Interviewer: The target is a GIY-YIG nuclease superfamily protein from Hyphomicrobiales, possibly just one domain, and the binder is a 91-residue minibinder.

Target: MDGAYVYILKCADGSYYAGTARDGLQRRVDEHNAGSFGGYTALRRPVALVFSQWFERVTDAIAAERQIKGWSRAKRKL

Starting design: MKKVYKKIKELLKDVKAMLEENDIDAIEKLIKRGKKIRDEIEDPMFVILIVGLIKRLKGLQKGDSKEKKNYAEMISGFVDFIMDAIEAAEQ

In silico complex, binder last:
């Protein structure tokens, strides 16, 4: 299947992270909390899953992720 | 500003108040309000977010004590995210 989850994590500093995962959503959250992705979430652990949605087409998931990131970015100091 | 954004914000504030007051009896009415608001939303992504909120409220309503605590924490963070998304969309 060519689908994917879009998910949103709330980080320890109150900011949000959006990502996609083809499967294993809980494993993906665990990897963020282990620091395996480095970067944004590793520096703001622990993170908590607050939303996920399966999209049957990965292109729809990517579009949704971009819209969510746009909203999250407006919340960041930018 | 779209009238639906005001309705979403009011719903989100009432959900947050329900969580803070542990007013579980209010959940069914909040779900019904959420469904009415969902039908007024034109932006597909906000439909997805509101449907997601409704699903989590149903989980809070029907879960055991451990599940209820988990849903309450998730809903609190999700409500804050949706509020931020509306504020961004209003710009």
């Amino acid at each position: 299947m060519d689908g994917a989850y879009v998910y949103i994590l709330k980080c320890a500093d109150g900011s949000y992270y959006a990502g996609t995962a083809r499967d294993g959503l809980q494993r993906r959250v665990d990897e963020h909390n282990a620091g395996s992705f480095g970067g944004y979430t590793a520096l703001r652990r622990p993170v908590a899953l607050v939303f996920s949605q399966w999209f049957e087409r990965v292109t729809d998931a990517i579009a949704a992720e971009r819209q969510i990131k746009g909203w999250s970015r407006a919340k960041r100091k930018l | 500003m779209k009238k639906v954004y005001k309705k979403i914000k009011e719903l989100l504030k009432d959900v947050k108040a329900m969580l803070e007051e542990n007013d579980i009896d209010a959940i069914e009415k909040l779900i019904k309000r959420g469904k009415k608001i969902r039908d007024e939303i034109e932006d597909p992504m906000f439909v997805i977010l509101i449907v997601g909120l409704i699903k989590r409220l149903k989980g809070l309503q029907k879960g055991d004590s451990k599940e209820k605590k988990n849903y309450a924490e998730m809903i609190s963070g999700f409500v804050d995210f949706i509020m931020d998304a509306i504020e961004a969309a209003e710009q």

How does this design sit?

Designer: Every structure and outcome here is computed, and none has been confirmed by experiment. The binder lays its third and fourth helices across target strands and a neighboring helix. From helix 3, Met45, Phe46, Ile48 and Leu49 cover a largely hydrophobic target surface that includes Phe51, Phe55, Ile68 and Trp71. From helix 4, Phe81 nestles among target Ile8, Tyr16, Ile68 and Trp71, while Asp80 and Asp84 form salt bridges with target Lys10 and Lys75. This is our initial baseline.

Interviewer: What happens with p.Met45Ile + p.Ile48Glu + p.Leu49Met + p.Phe81Met?

Designer: The combination is predicted to be deleterious, and the baseline stays. No reliable pose emerges, so the new contacts are unknown. Binder position 48 gains a charge where it lay against target Phe51 and Phe55, and position 81 loses its ring. Either could plausibly hurt.

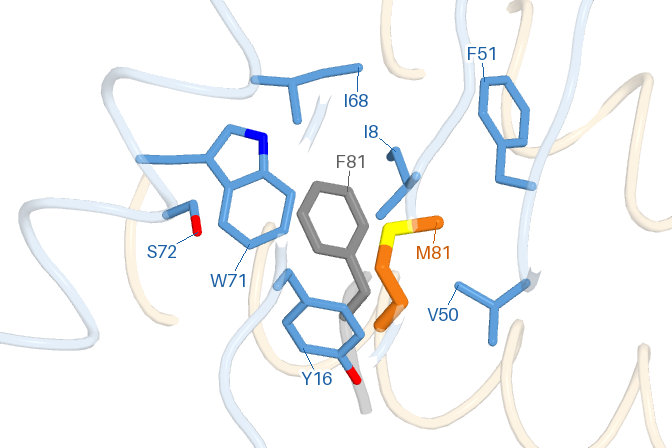
The p.Phe81Met site near target Ile8, Tyr16, Ile68 and Trp71, with the old side chain gray, the new one orange and target residues blue. The close-ups each come from a single predicted structure, whose polar contacts are dashed; some don't hold up in repeat predictions, and the text doesn't count them.

Interviewer: And p.Met45Val + p.Ile48Leu?

Designer: That pair is computed to be unfavorable and is dropped. Valine is shorter than the methionine that reaches target Ala64, Gln67, Ile68 and Trp71, but both mutations preserve hydrophobic character. With the placement uncertain, contacts offer no explanation.

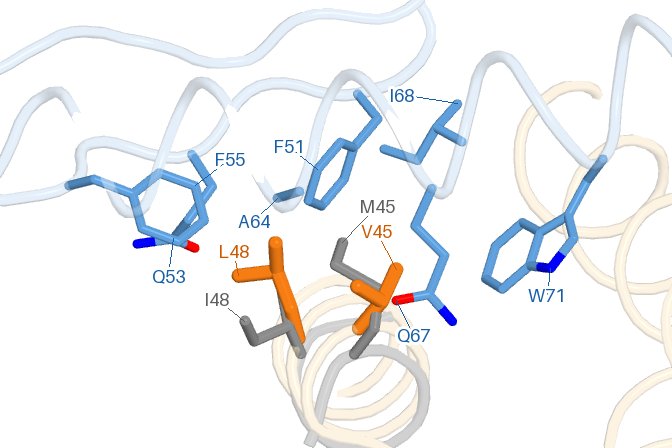
A close-up of p.Met45Val + p.Ile48Leu with target Phe51, Phe55, Ile68 and Trp71.

Interviewer: How about p.Phe46Leu + p.Phe78Leu + p.Ala88Val + p.Ala89Gln?

Designer: These are predicted to be beneficial and become the baseline. The binder's Leu46 and Leu78 keep the phenylalanines' contacts with target Trp71 and Phe51, respectively, so neither site seems to require a ring. Val88 trades target Trp71 for Ala74 and Lys75, while Gln89 rests against Trp71, which the alanine only grazed. Broader coverage of this edge may help, though no mutation is isolated.

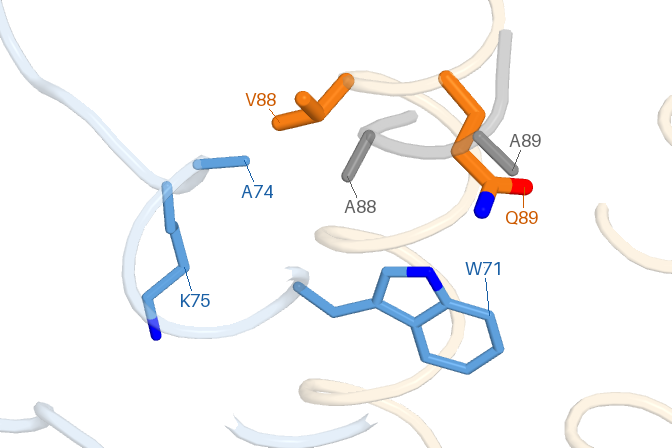
The p.Ala88Val + p.Ala89Gln sites beside target Trp71, Ala74 and Lys75.

Interviewer: What does p.Leu46Ile + p.Leu49Ile + p.Arg56Glu + p.Asp84Arg do?

Designer: It is predicted to be strongly deleterious, with no dependable pose, and is discarded. Two binder charges reverse: Arg56 had hydrogen-bonded to the backbone of target Ser52, and Asp84 had paired with target Lys75, which an arginine might repel. The isoleucines also branch closer to the backbone, possibly fitting target Trp71 less well.

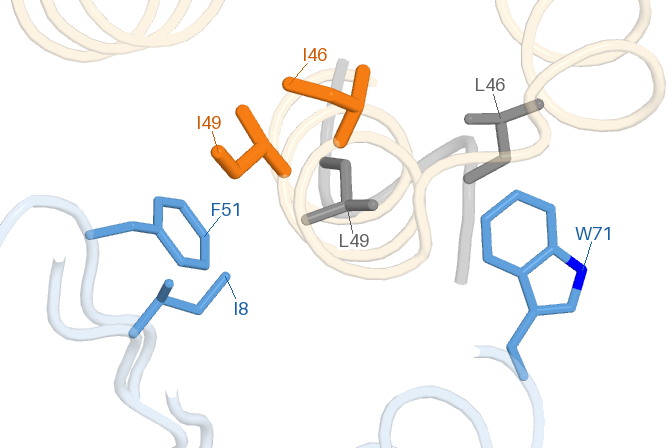
A view of p.Leu49Ile + p.Leu46Ile with target Ile8, Phe51 and Trp71.

Interviewer: Take p.Ile48Asp + p.Leu49Gln + p.Leu78Phe + p.Phe81Ile.

Designer: This set is computed to be highly unfavorable, so the baseline holds. The binder cannot be placed reliably. Position 78 merely regains its starting residue; likelier culprits are the polar groups at 48 and 49, costly to bury against target Phe51, and the missing ring at 81.

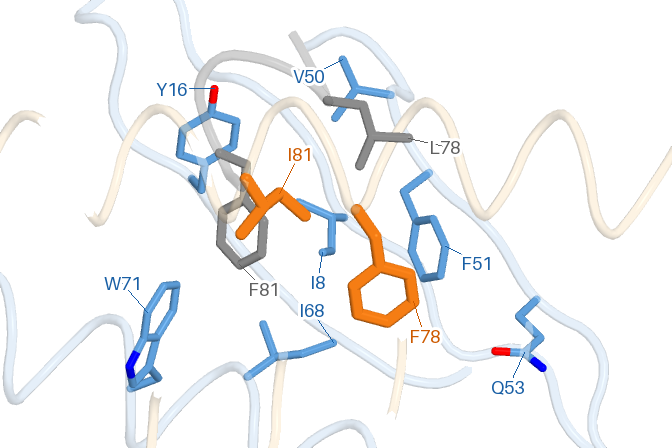
The p.Phe81Ile + p.Leu78Phe sites among target Ile8, Tyr16, Phe51 and Ile68.

Interviewer: Where does p.Leu46Ile + p.Leu49His + p.Gly77Val + p.Asp80Ser lead?

Designer: To a design predicted to be severely deleterious, which is set aside without a trustworthy pose. Polar histidine replaces the leucine bridging target Phe51 and Trp71, and serine cannot keep the salt bridge to target Lys10. Valine might also crowd target Tyr16 and Val50, which the glycine just brushes.

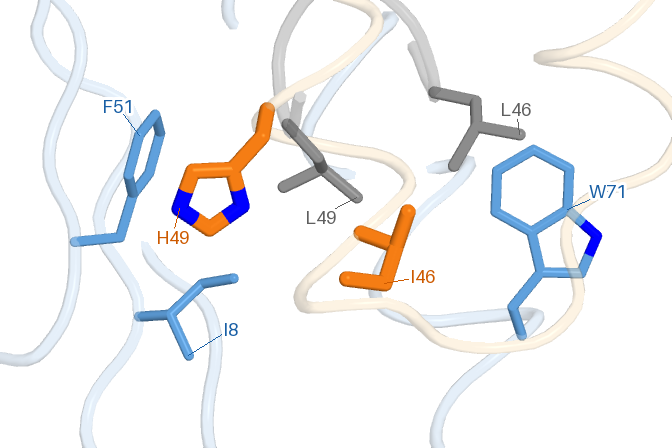
A close-up of p.Leu49His + p.Leu46Ile near target Ile8, Phe51 and Trp71.

Interviewer: And p.Arg56Gln + p.Met74Lys + p.Leu78Asp + p.Ala85Gly?

Designer: Also computed to be very unfavorable, and not kept. The docking is uncertain, but aspartate brings a charge to the binder site facing target Phe51. Glycine removes the methyl group touching target Trp71 and tends to loosen a helix. Both are plausible costs.

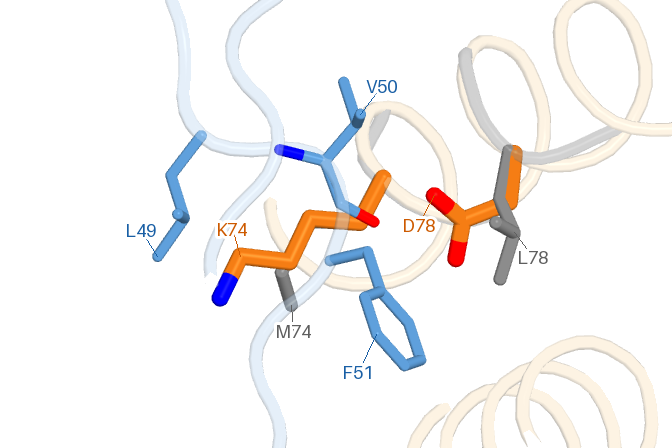
The p.Leu78Asp + p.Met74Lys variant laid onto the baseline pose, with target Leu49, Val50 and Phe51.

Interviewer: What about p.Lys29Ala + p.Asp43Gln + p.Ile48Leu + p.Arg56His?

Designer: This design is predicted to be beneficial and takes over as baseline. Binder Gln43 settles against target Trp71, which the aspartate hardly reached. Leu48 keeps target Gln53 and Phe55 but lets go of Phe51. His56 also leaves Phe51 and hydrogen-bonds to the backbone of target Val50, where arginine used Ser52. Binder Met74 firms up against target Leu49, and position 29 has no stable contact either way. An uncharged neighbor may suit Trp71, but the credit cannot be divided.

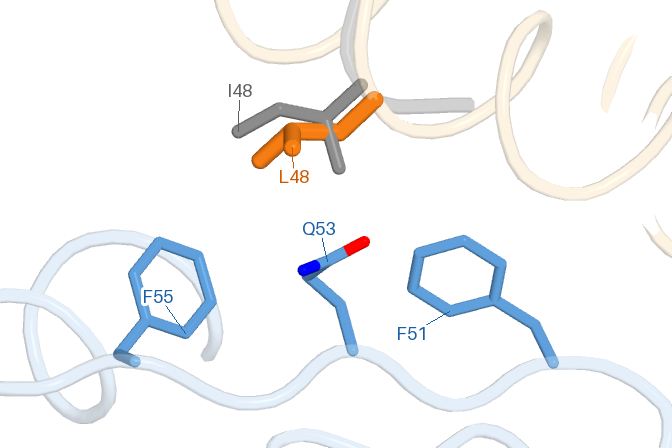
The p.Ile48Leu site with target Phe51, Gln53 and Phe55.

Interviewer: How does p.Met45Ile + p.Leu49Met + p.Phe81Trp + p.Glu87Asn fare?

Designer: It is computed to be strongly unfavorable, leaving the baseline unchanged. No convincing pose forms. Tryptophan may be too bulky for the space between target Ile8, Tyr16 and Ile68, though binder positions 45 and 49 change in the same core. Glu87 had no lasting contact to lose.

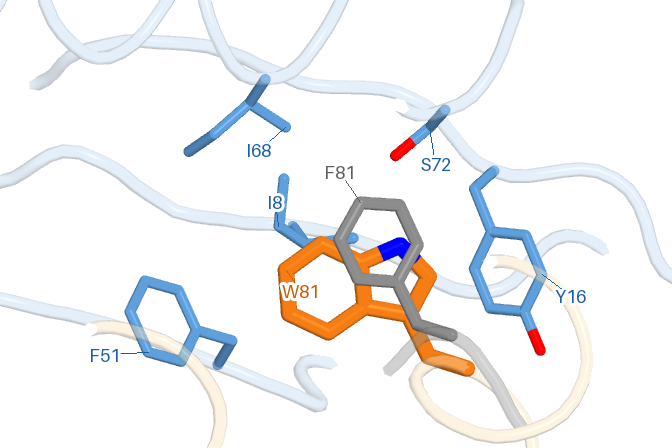
A view of p.Phe81Trp among target Ile8, Tyr16, Phe51 and Ile68.

Interviewer: Consider p.Leu49Met + p.Met74Tyr.

Designer: The pair is predicted to be deleterious and is not adopted. Binder Met49 adds target Ile68 to its Phe51 and Trp71 contacts, and Tyr74 adds target Phe51 and a hydrogen bond to the Ser52 backbone. However, binder His56 loses its bond to target Val50. That loss might matter, but the contacts do not clearly explain the result: touching more residues need not mean fitting better.

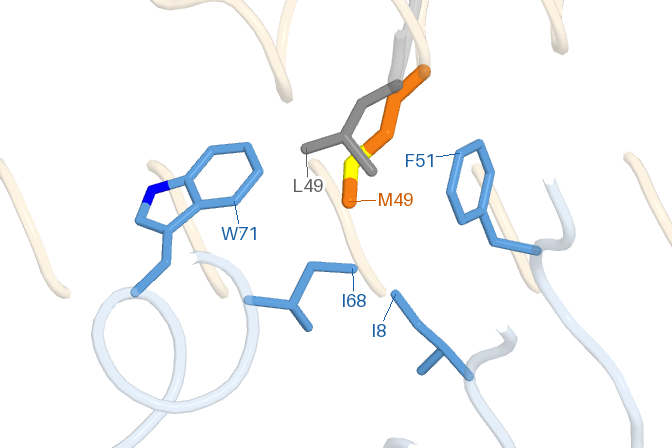
The p.Leu49Met site beside target Phe51, Ile68 and Trp71.

Interviewer: What comes of p.Leu46Val + p.Leu48Pro + p.Leu49Phe + p.Leu78Met?

Designer: A design computed to be highly unfavorable, so the leucines stay. Its position on the target is unresolved. Proline lacks the backbone hydrogen a helix needs and could distort helix 3, while phenylalanine at 49 may crowd target Phe51 and Trp71.

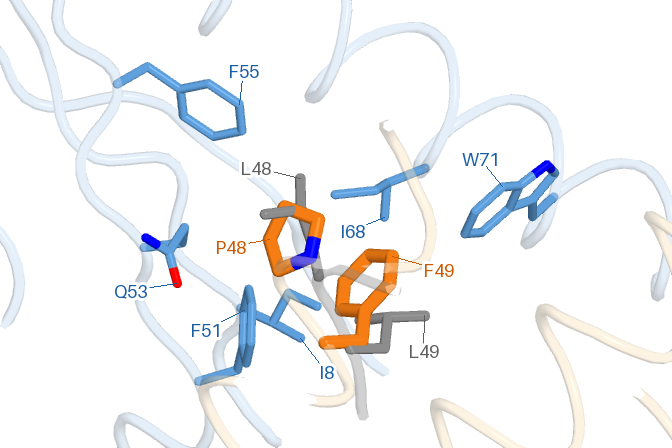
A close-up of p.Leu49Phe + p.Leu48Pro with target Phe51, Phe55 and Trp71.

Interviewer: And p.Leu48Met + p.Leu78Ile + p.Asp80Gln + p.Val88Trp?

Designer: That is predicted to be strongly deleterious and is rejected. The binder shifts: Trp88 meets target Tyr16 and Ser72 instead of Ala74, and Met48 exchanges target Gln53 for Phe51 and Ile68. Ile78 still touches target Phe51, but neutral Gln80 gives up the Lys10 salt bridge. Although binder Asp84 gains a hydrogen bond to target Tyr16, contacts with target Ala64 and Val50 disappear. The bulky tryptophan may drive the displacement.

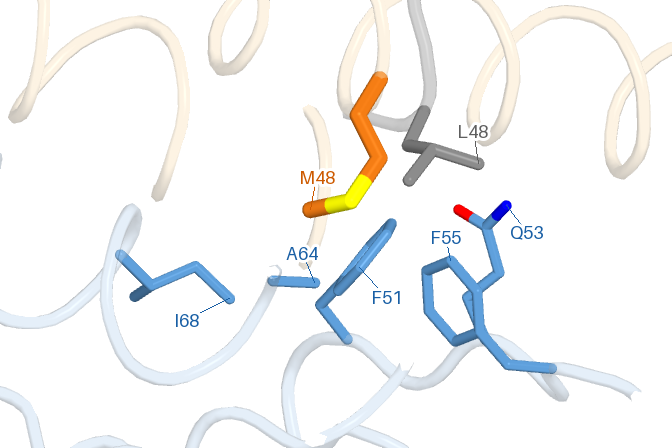
The p.Leu48Met site near target Phe51, Gln53, Phe55 and Ile68.

Interviewer: What of p.Leu48Thr + p.Leu49Lys + p.Glu87Lys + p.Val88Ile?

Designer: The baseline stands, as these are computed to be very unfavorable. There is no credible pose to inspect. Threonine offers less hydrophobic surface to target Phe55, and lysine at 49 would probably bury a charge between target Phe51 and Trp71.

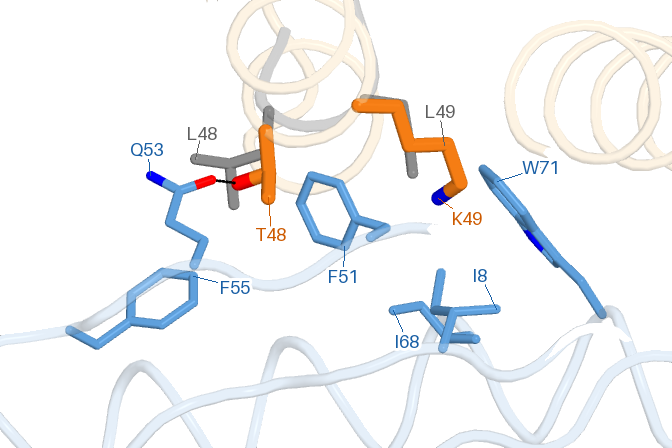
A view of p.Leu48Thr + p.Leu49Lys with target Phe51, Phe55 and Trp71.

Interviewer: How about p.Met1Ser + p.Lys55Arg?

Designer: Predicted to be beneficial, this pair is carried forward. Binder position 1 has no regular target contact, and Arg55 makes the same hydrogen bond to the target Ser52 backbone as lysine did. Arginine's broader array of donors might suit that strand, but the contacts show no clear cause.

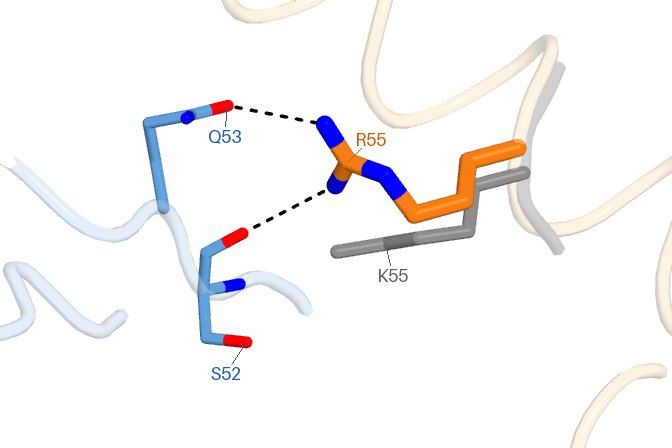
The p.Lys55Arg site beside target Ser52 and Gln53.

Interviewer: What happens with p.Asp80Glu + p.Phe81Val + p.Asp84Glu?

Designer: It is computed to be unfavorable and goes no further. Binder Glu84 gains a salt bridge to target Arg76, but Glu80 abandons target Lys10 to hydrogen-bond with Tyr16. Val81 retains target Ile8 and Tyr16 while losing Ile68 and the backbone hydrogen bond to Tyr16. The smaller side chain probably leaves the site underfilled.

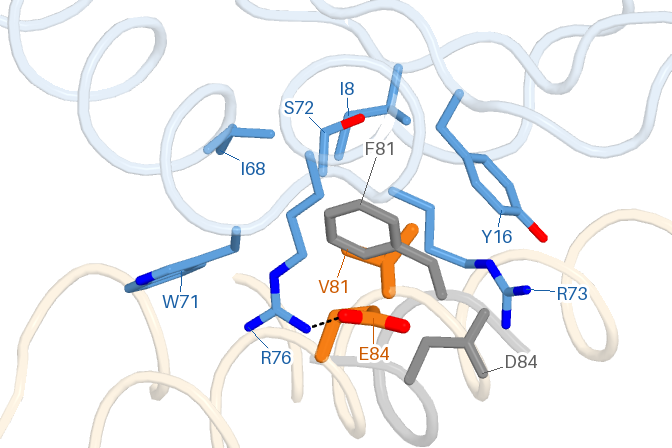
A close-up of p.Phe81Val + p.Asp84Glu with target Ile8, Tyr16, Ile68 and Arg76.

Interviewer: And p.Lys3Glu + p.Gln43Leu + p.Met45Val?

Designer: This is predicted to be beneficial and becomes the baseline. Binder Leu43 lies against target Trp71, where glutamine had slipped to a glancing contact. Val45 keeps target Gln67, Ile68 and Trp71 but loses Ala64, and Glu3 makes no consistent contact. Elsewhere, binder Tyr5 hydrogen-bonds to Trp71, Phe81 and Ala85 reach target Ser72, and Gly77 loses its bond to target Tyr16. Enclosing Trp71 more fully may be the gain. Val45 and Leu48, unfavorable together earlier, now coexist, so context evidently matters.

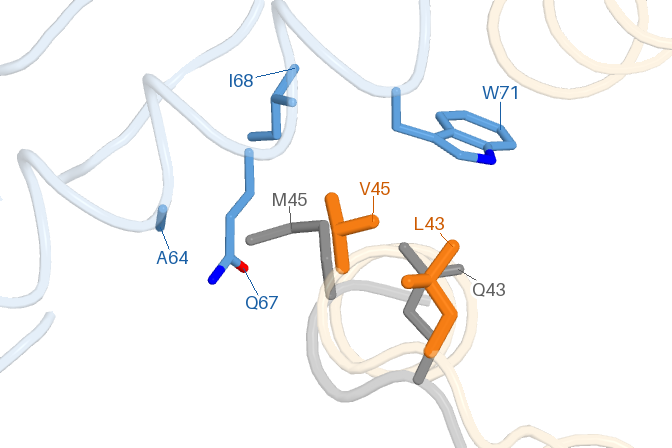
The p.Met45Val + p.Gln43Leu sites near target Ala64, Gln67, Ile68 and Trp71.

Interviewer: What does p.Leu48Trp + p.Met74Ile + p.Leu78Asp + p.Ala85Ile do?

Designer: It is computed to be severely unfavorable and is discarded, with no reliable placement. Aspartate again faces target Phe51. Larger residues at binder positions 48 and 85 may also overfill the sites beside target Phe55 and Trp71.

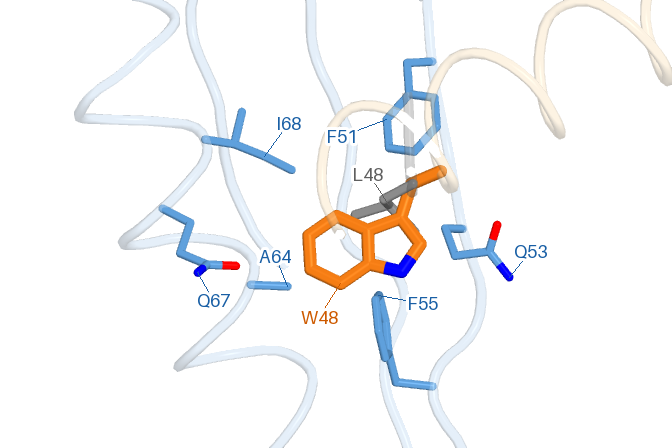
A view of p.Leu48Trp with target Phe51, Gln53 and Phe55.

Interviewer: Which design is best overall?

Designer: The baseline completed by p.Lys3Glu + p.Gln43Leu + p.Met45Val. It is predicted to be far more favorable than the start, with a confidently modelled interface.

Final design: SKEVYKKIKELLKDVKAMLEENDIDAIEALIKRGKKIRDEIELPVLVLLIVGLIRHLKGLQKGDSKEKKNYAEMISGLVDFIMDAIEVQEQ

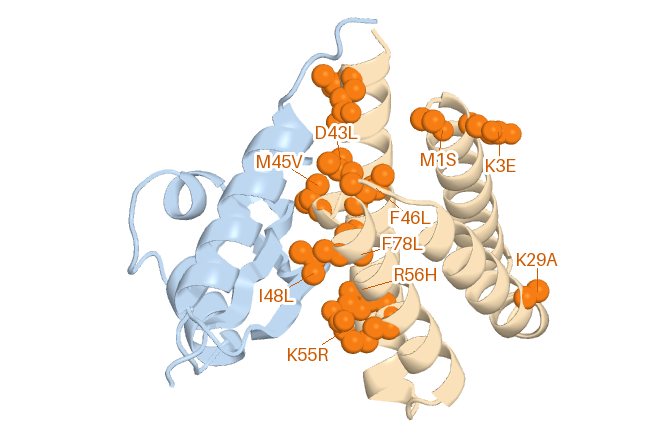
The whole final complex, with the target pale blue, the binder pale orange and side chains that differ from the start as orange spheres.

Interviewer: So what does this target want from a binder?

Designer: The predictions favor medium-sized hydrophobic side chains around target Trp71 and Phe51. The binder's Leu43, Val45, Leu46, Ala85 and Ile86 surround Trp71, Leu48 and Leu78 cover Phe51, and Leu49 spans both. Phe81 fills the space by target Ile8, Tyr16 and Ile68, and Met74 covers target Leu49 and Val50. Every design replacing binder Leu49 or Phe81 fares worse, although always alongside other mutations.

At the rim, they favor polar partners: binder Arg55 and His56 for the target backbone at Ser52 and Val50, Asp80 for target Lys10, and Tyr5 and Gln89 for hydrogen bonds to target Trp71. They argue against charged or polar residues at binder positions 48, 49 and 78, proline in helix 3, tryptophan at 48, 81 or 88, and losing the Lys10 salt bridge.